Side-chain swaps in a minibinder designed against a Truepera antitoxin

The target is an antitoxin from Truepera, or possibly one domain of it.

Target sequence: MKRVGVREFKTKATALIAEERALVIEKHGKPVGFYIPLQQKDKAKAREAAERLEQALAGILQRTGLTREEFEQAWDEAGRHGA

Starting binder sequence: GEEEVELLFEFVKALPVLYKSGDEEELPELLDEMGEVANFVIDENEELSELAEEADGASIGLFPNEITFYIQKGDNLYVFIIDKDGEISRYEIS

This is the structural model for those sequences.
Amino acid sequence: MKRVGVREFKTKATALIAEERALVIEKHGKPVGFYIPLQQKDKAKAREAAERLEQALAGILQRTGLTREEFEQAWDEAGRHGA
Amino acid sequence: GEEEVELLFEFVKALPVLYKSGDEEELPELLDEMGEVANFVIDENEELSELAEEADGASIGLFPNEITFYIQKGDNLYVFIIDKDGEISRYEIS
Repeated sequence: MKRVGVREFKTKATALIAEERALVIEKHGKPVGFYIPLQQKDKAKAREAAERLEQALAGILQRTGLTREEFEQAWDEAGRHGA
Repeated sequence: GEEEVELLFEFVKALPVLYKSGDEEELPELLDEMGEVANFVIDENEELSELAEEADGASIGLFPNEITFYIQKGDNLYVFIIDKDGEISRYEIS
């Protein structure tokens, strides 16, 4: 997956959007956001996607053993420097 | 609706964990499913669906405290932001 800095993403958003590819937005080498192009999709499949997301999250939580609160802390740790 | 936006925010919490794990299959699959839910959000939102009509392209930025829709129309990039409190911000880049 292509990595871009926050500054580059903000200044080159139009050009990056035109590339139509997923991006990880990083600050100091840590993820702070994700970017996805949206493709023209079958609207009927959008409702099924919500069910698949619920199942996918349950599977991730089961495999990692982490709580949803601990996932939130992963964002904080990604933006922090060690002392 | 709001339910789908809240669902997107829940899944945003999983993204850095999957990214750090280096799981090359699950992260792309999750992002694809989130994109389908985002399409549903656009289709159900009166303002976003009108904005997306005749658009050259659409995309979404996924952040811990906000979800950003990018709608490209010619030389204009429309930015529609929903934060986790439900507050909406709008602007245009040309």

Every structure and outcome here is a computed prediction, and none comes from an assay.

The first step puts serine in place of Glu10 and alanine in place of Gly61 in the binder. Judged against the starting design, the variant's predicted hold on the target is firmer. Position 10, in the first helix, only grazes the target with either side chain. On the first strand, Gly61 brushed the target's Phe34 and Tyr35, whereas the alanine methyl rests against its Phe9. This added nonpolar contact may help, but the swaps come together and neither can claim the gain. Both are kept, and this design becomes the reference, the best so far, on which later swaps are made.

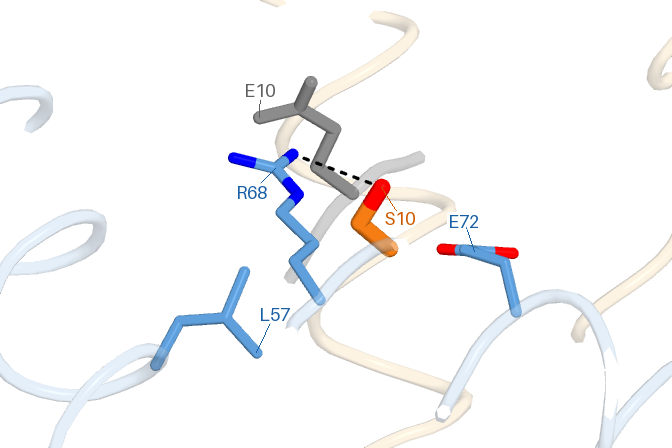
Serine in place of Glu10 near the target's Leu57, Arg68 and Glu72, with the old side chain gray, the new one orange and target residues blue. Here and below, any dashes link polar atoms that lie close in one sampled model; only those that persist from model to model count as bonds in the text.

With valine in place of the binder's Leu62, predicted affinity holds. This strand residue keeps its backbone hydrogen bonding with the target's Phe34, although the shorter side chain no longer reaches the target's Ile36. The strand pairing may matter more here than that contact. The reference is unchanged.

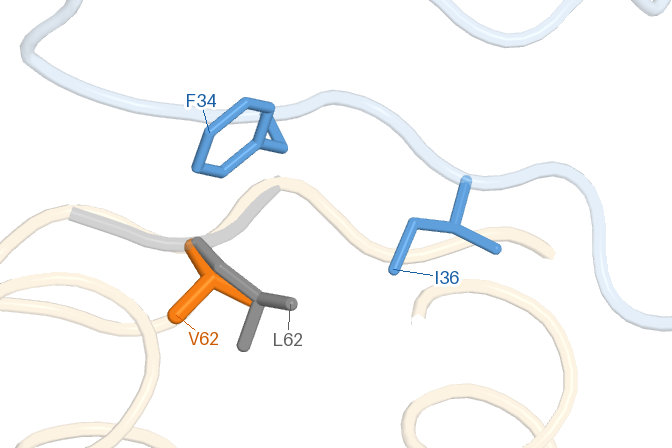
Valine in place of Leu62, with the target's Phe34 and Ile36.

Modeling suggests that, given aspartate in place of Glu33, the binder retains its affinity. From the second helix, the shorter acid still forms a salt bridge with the target's Arg52 and lies against its Ala49 and Leu53, which plausibly explains the tie. Glu33 stays.

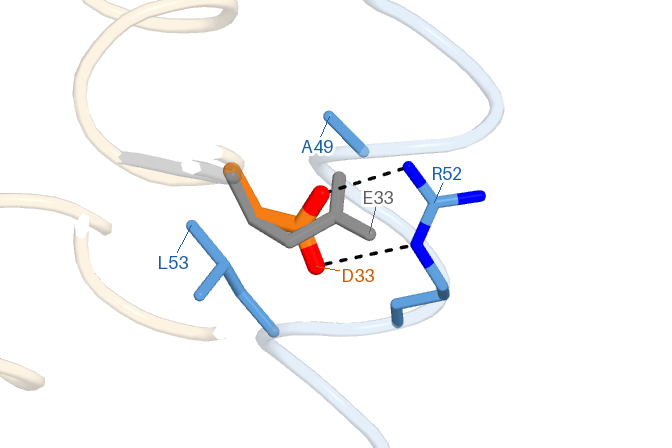
Aspartate in place of Glu33, with the target's Ala49, Arg52 and Leu53.

The next step puts glutamine in place of the binder's Asn39, and the predicted hold is neither firmer nor looser. Asn39, in the second helix, contacts the target's Leu38 and Lys41 and hydrogen-bonds to the backbone of its Gln39. The longer amide only skims this loop, so those contacts appear dispensable. The swap is not kept.

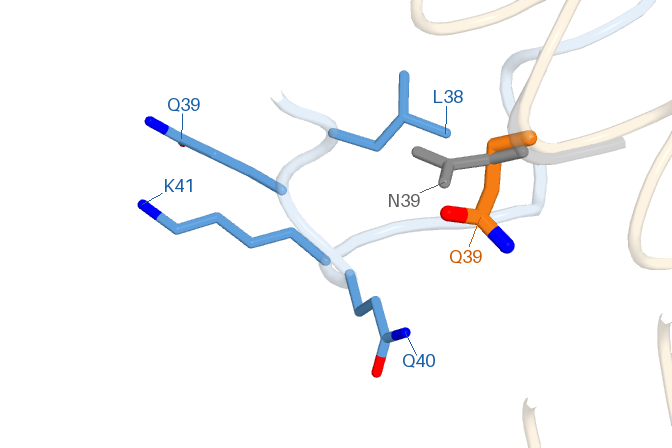
Glutamine in place of Asn39, with the target's Leu38, Gln39, Gln40 and Lys41.

With arginine in place of the binder's Ala61, computed affinity is about the same. Arginine preserves the contact with the target's Phe9 and extends to its Ile25. The site evidently has room for a long side chain without rewarding it, and alanine remains.

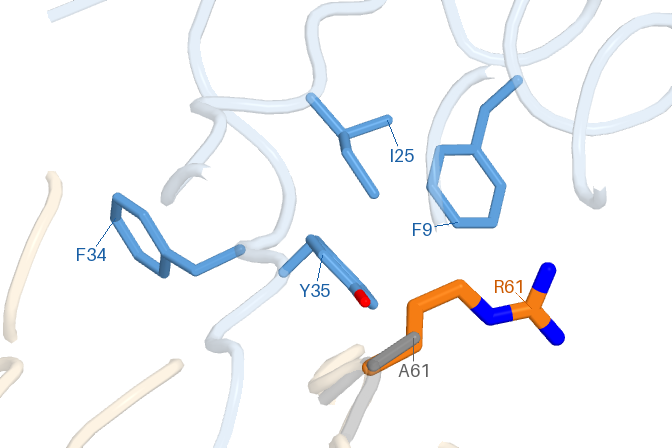
Arginine in place of Ala61, with the target's Phe9, Ile25, Phe34 and Tyr35.

Modeling suggests that phenylalanine in place of Val12 costs the binder affinity. Valine, in the first helix, meets the target's Phe34, and the ring adds Val32, Gly33 and Trp75. However, the binder's neighboring Phe11 and Pro16 lose contact with the target's Ile60 and Pro31, respectively. The extra bulk may unsettle the helix's fit, and the swap is dropped.

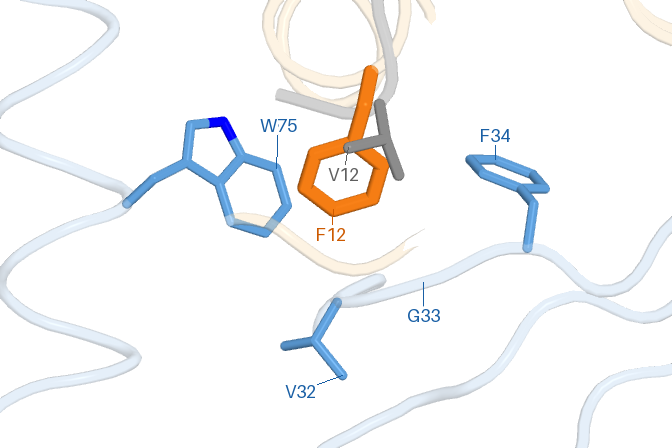
Phenylalanine in place of Val12, with the target's Val32, Gly33, Phe34 and Trp75.

A paired step gives the binder phenylalanine in place of Tyr19 and glutamate in place of Leu62. Against the reference, the predicted hold is looser. Phe19, in the first helix, touches the target's Arg3, Val24 and Pro31 just as tyrosine does. Glu62 keeps the strand pairing but loses the target's Ile36. Since valine lost that contact harmlessly, a charge beside nonpolar residues is a likelier cause, though the missing tyrosine hydroxyl could also matter. Neither swap is kept.

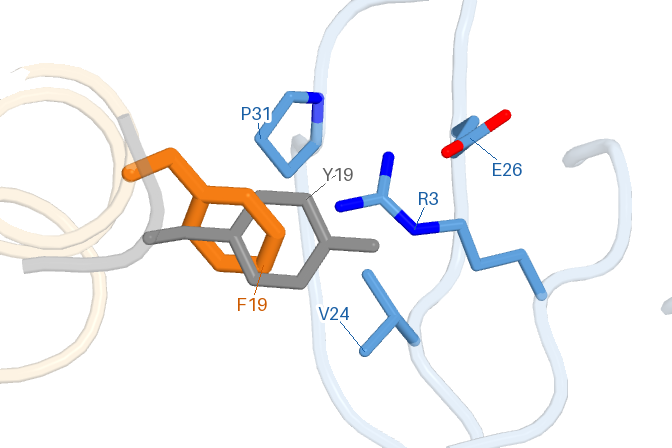
Phenylalanine in place of Tyr19, with the target's Arg3, Val24, Glu26 and Pro31.

With isoleucine in place of Leu31 and alanine in place of Asp43, both in the binder's second helix, predicted affinity holds. Isoleucine covers the same nonpolar patch of the target, formed by Met1, Phe34 and Ile36. Alanine still touches the target's Lys43 but cannot form the salt bridge, which therefore seems to count for little. The reference stands.

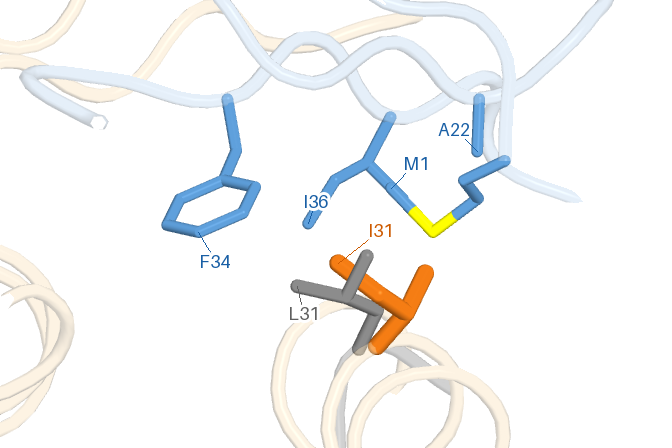
Isoleucine in place of Leu31, with the target's Met1, Ala22, Phe34 and Ile36.

Given arginine in place of Pro28 and tyrosine in place of Phe40, the binder is modeled to retain its affinity. Arginine makes fuller contact with the target's Met1 than proline does, while either ring at position 40 leans on the target's Ala46. Neither second-helix swap finds a new partner, and neither is carried forward.

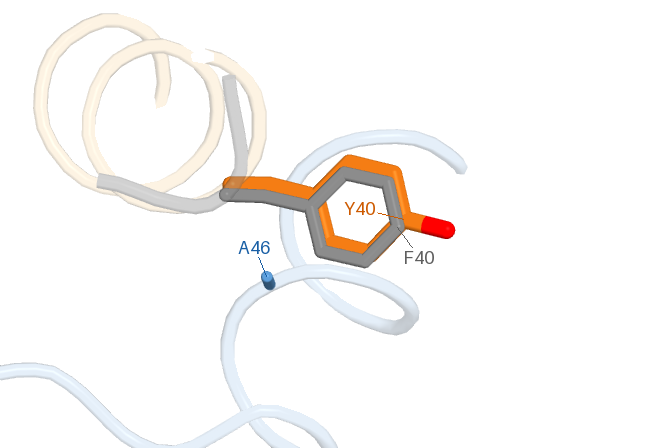
Tyrosine in place of Phe40, with the target's Ala46.

The variant with tryptophan in place of the binder's Tyr70 has a looser predicted hold. On the second strand, the larger ring keeps the target's Phe9 and Ile17 and adds its Ala13. Elsewhere, the binder's Val12 and Leu27 lose the target's Phe34, and its Lys13 loses a salt bridge to the target's Glu72. The bulkier ring may shift how the binder sits, and tyrosine stays.

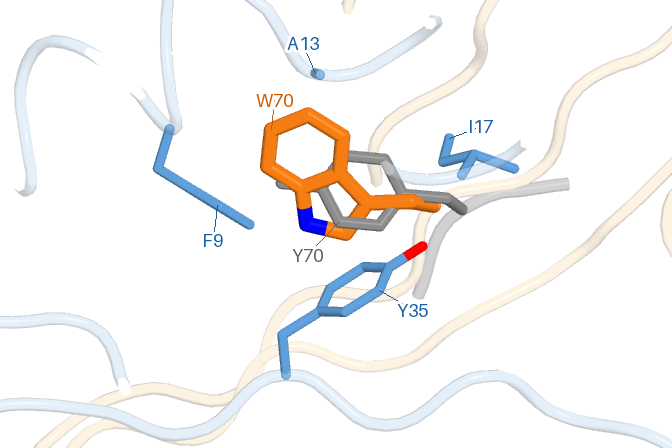
Tryptophan in place of Tyr70, with the target's Phe9, Ala13, Ile17 and Tyr35.

With asparagine in place of Leu30 and tyrosine in place of Glu33 in the binder's second helix, expected affinity is essentially unchanged. Both residues at position 30 make only glancing contact with the target's Leu53 and Ala56. Tyr33 lies along the target's Ala49, Arg52 and Leu53 without the salt bridge, suggesting that an acid is optional here. The pair is set aside.

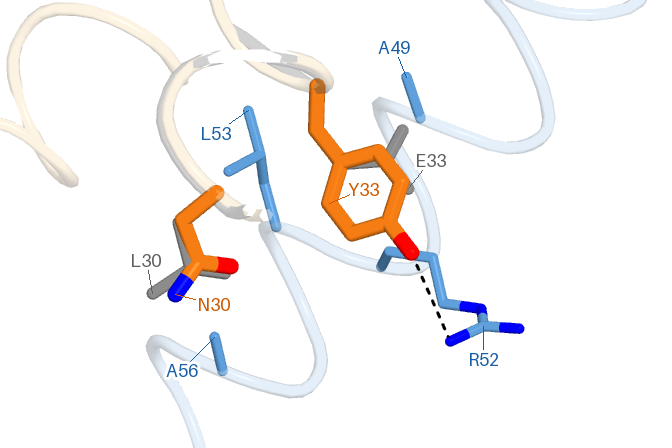
Tyrosine in place of Glu33 and asparagine in place of Leu30, with the target's Ala49, Arg52, Leu53 and Ala56.

Modeling suggests that, with glutamate in place of Lys13 and valine in place of Ser59, the binder loses a great deal of affinity. In the first helix, the salt bridge to the target's Glu72 gives way to two negative charges close together. On the first strand, valine gains the target's Ile17, Ile36 and Pro37 but forfeits serine's hydrogen bond to its Tyr35. Either lost polar interaction could be responsible, and both swaps are dropped.

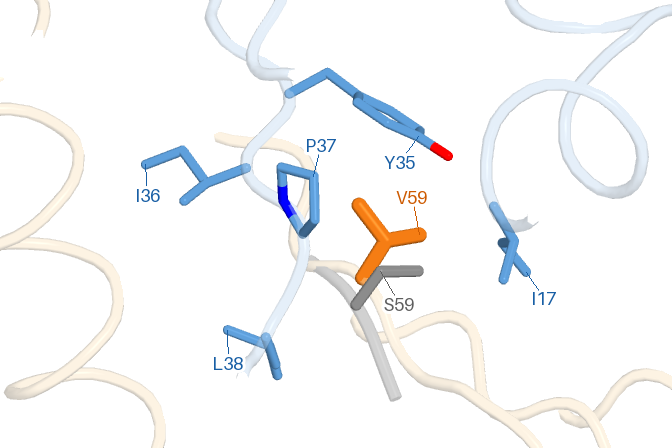
Valine in place of Ser59, with the target's Ile17, Tyr35, Ile36, Pro37 and Leu38.

Next come tryptophan in place of Glu26 and glutamine in place of Asp43, in the binder's second helix. The predicted hold matches that of the reference. Salt bridges to the target's Arg63 and Lys43 disappear; tryptophan finds no lasting partner, and glutamine still touches the lysine. These charge pairs appear to contribute little, and the reference stays as it is.

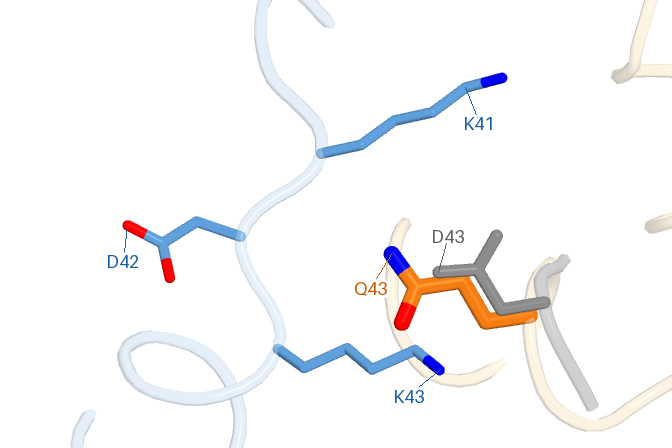
Glutamine in place of Asp43, with the target's Lys41, Asp42 and Lys43.

With histidine in place of the binder's Leu15 and alanine in place of its Phe63, predicted affinity decreases. In the first helix, histidine keeps the target's Phe34, adds Val32 and hydrogen-bonds to the backbone of Pro31. On the first strand, alanine gives up most of the ring's contact with the target's Ile25, Val32 and Gly33. Reduced nonpolar coverage of the target's strands is a plausible cause, but the swaps cannot be separated. Neither is kept.

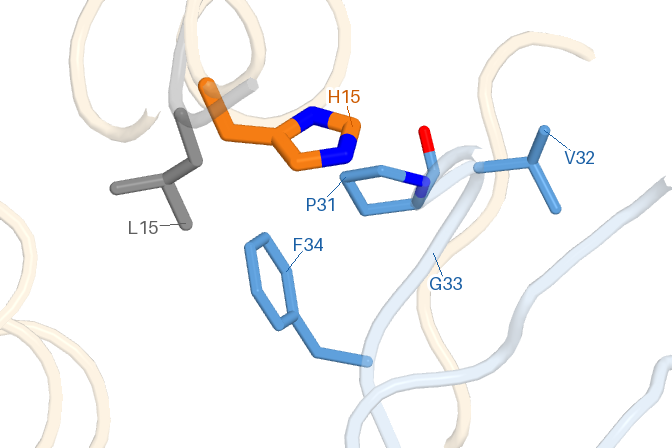
Histidine in place of Leu15, with the target's Pro31, Val32, Gly33 and Phe34.

Modeling suggests that, with leucine in place of Phe11, the binder gains affinity. From the first helix, phenylalanine spans the target's helical Leu53, Ala56, Leu57 and Ile60, whereas leucine meets only Leu53 and Leu57. Meanwhile the binder's Pro16 gains the target's Phe34, and its Pro28 gains the target's Met1. A smaller nonpolar side chain may let the helices settle together more comfortably. This variant becomes the reference.

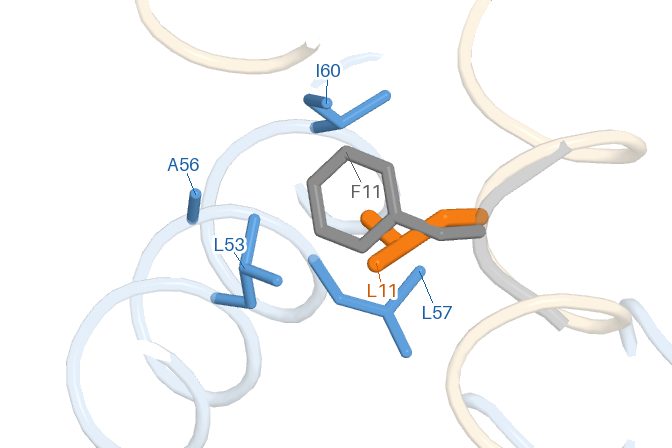
Leucine in place of Phe11, with the target's Leu53, Ala56, Leu57 and Ile60.

Glutamate in place of the binder's Lys13, this time alone, gives a far looser predicted hold than the new reference. The residue still touches the target's Trp75 and gains a backbone hydrogen bond to it, but the salt bridge to the target's Glu72 is gone. An acid seems badly suited to this acidic neighborhood, and the swap could by itself account for the earlier large loss alongside Val59. Lysine stays.

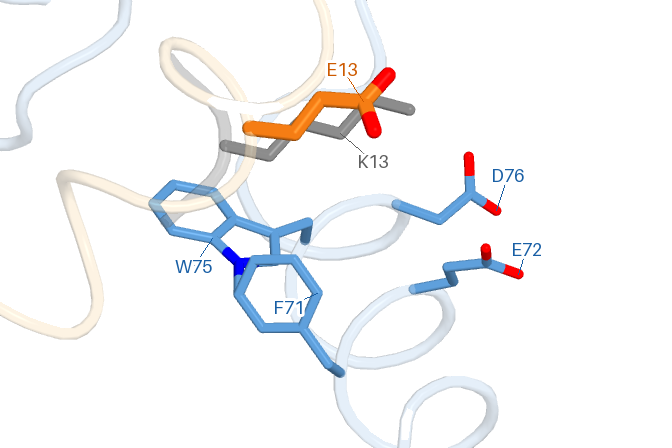
Glutamate in place of Lys13, with the target's Phe71, Glu72, Trp75 and Asp76.

With arginine in place of Lys13 and asparagine in place of Pro16 in the binder, computed affinity falls. Arginine preserves both the salt bridge to the target's Glu72 and the contact with its Trp75. Proline, in the first helix, fits against the target's Pro31 and Phe34, which polar asparagine only brushes. That makes position 16 the likelier source of the loss, though this is not isolated. The pair is dropped.

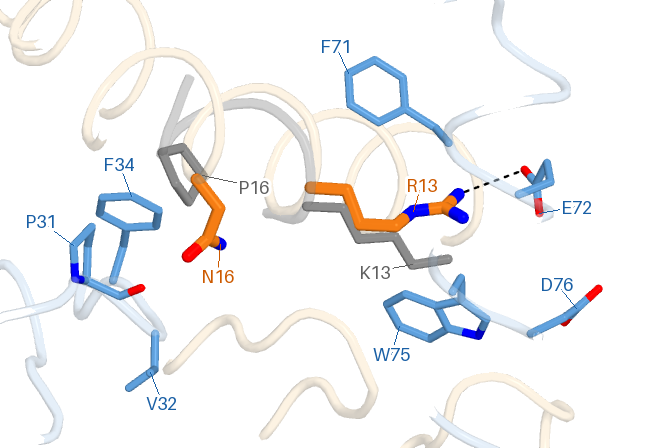
Arginine in place of Lys13 and asparagine in place of Pro16, with the target's Pro31, Val32, Phe34, Phe71, Glu72, Trp75 and Asp76.

Given leucine in place of Pro28 and tryptophan in place of Phe40, the binder is modeled to lose affinity. Leucine keeps the target's Met1, and tryptophan keeps its Ala46 while adding Arg47. The binder's first helix also trades some partners, but the contacts offer no clear explanation, especially as arginine and tyrosine were tolerated at these positions. Neither swap is kept.

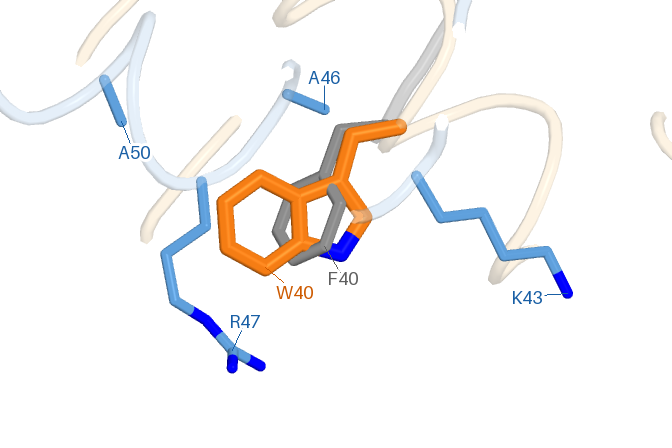
Tryptophan in place of Phe40, with the target's Lys43, Ala46, Arg47 and Ala50.

The best design overall has serine in place of Glu10, leucine in place of Phe11 and alanine in place of Gly61. It is predicted to bind far better than the starting design, and its interface is modeled with confidence.

Final binder sequence: GEEEVELLFSLVKALPVLYKSGDEEELPELLDEMGEVANFVIDENEELSELAEEADGASIALFPNEITFYIQKGDNLYVFIIDKDGEISRYEIS

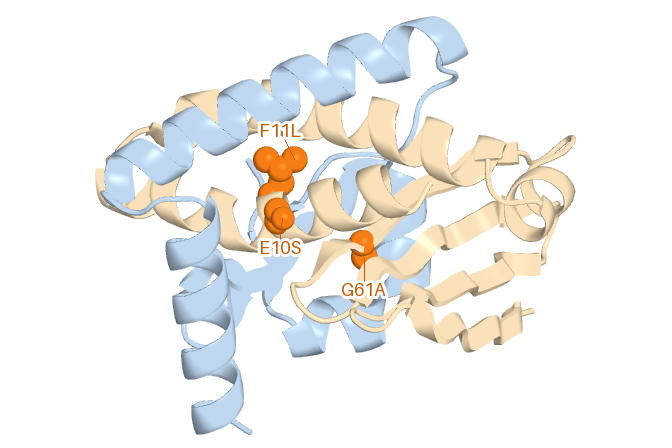
The final complex, with the target pale blue, the binder pale orange and the side chains that differ from the start as orange spheres.

Against this target, the predictions favor a binder whose residues 58, 60 and 62 pair through the backbone with the target's strand and adjoining loop, from Phe34 to Leu38. Around that pairing they favor nonpolar coverage: the binder's Ala61 and Tyr70 at the target's Phe9, its Phe63 at Ile25, and its Leu15, Pro16 and Leu31 at Phe34, although several of these were changed only in pairs. Binder position 11 does better with leucine than phenylalanine against the target's Leu53 and Leu57. The clearest charge preference is for a basic residue at binder position 13, facing the target's Glu72, whereas the salt bridges from positions 26, 33 and 43 appear optional. The predictions argue against an acid at position 13, larger aromatic side chains at 12 and 70 and, less certainly, a charge at 62 or a polar residue at 16.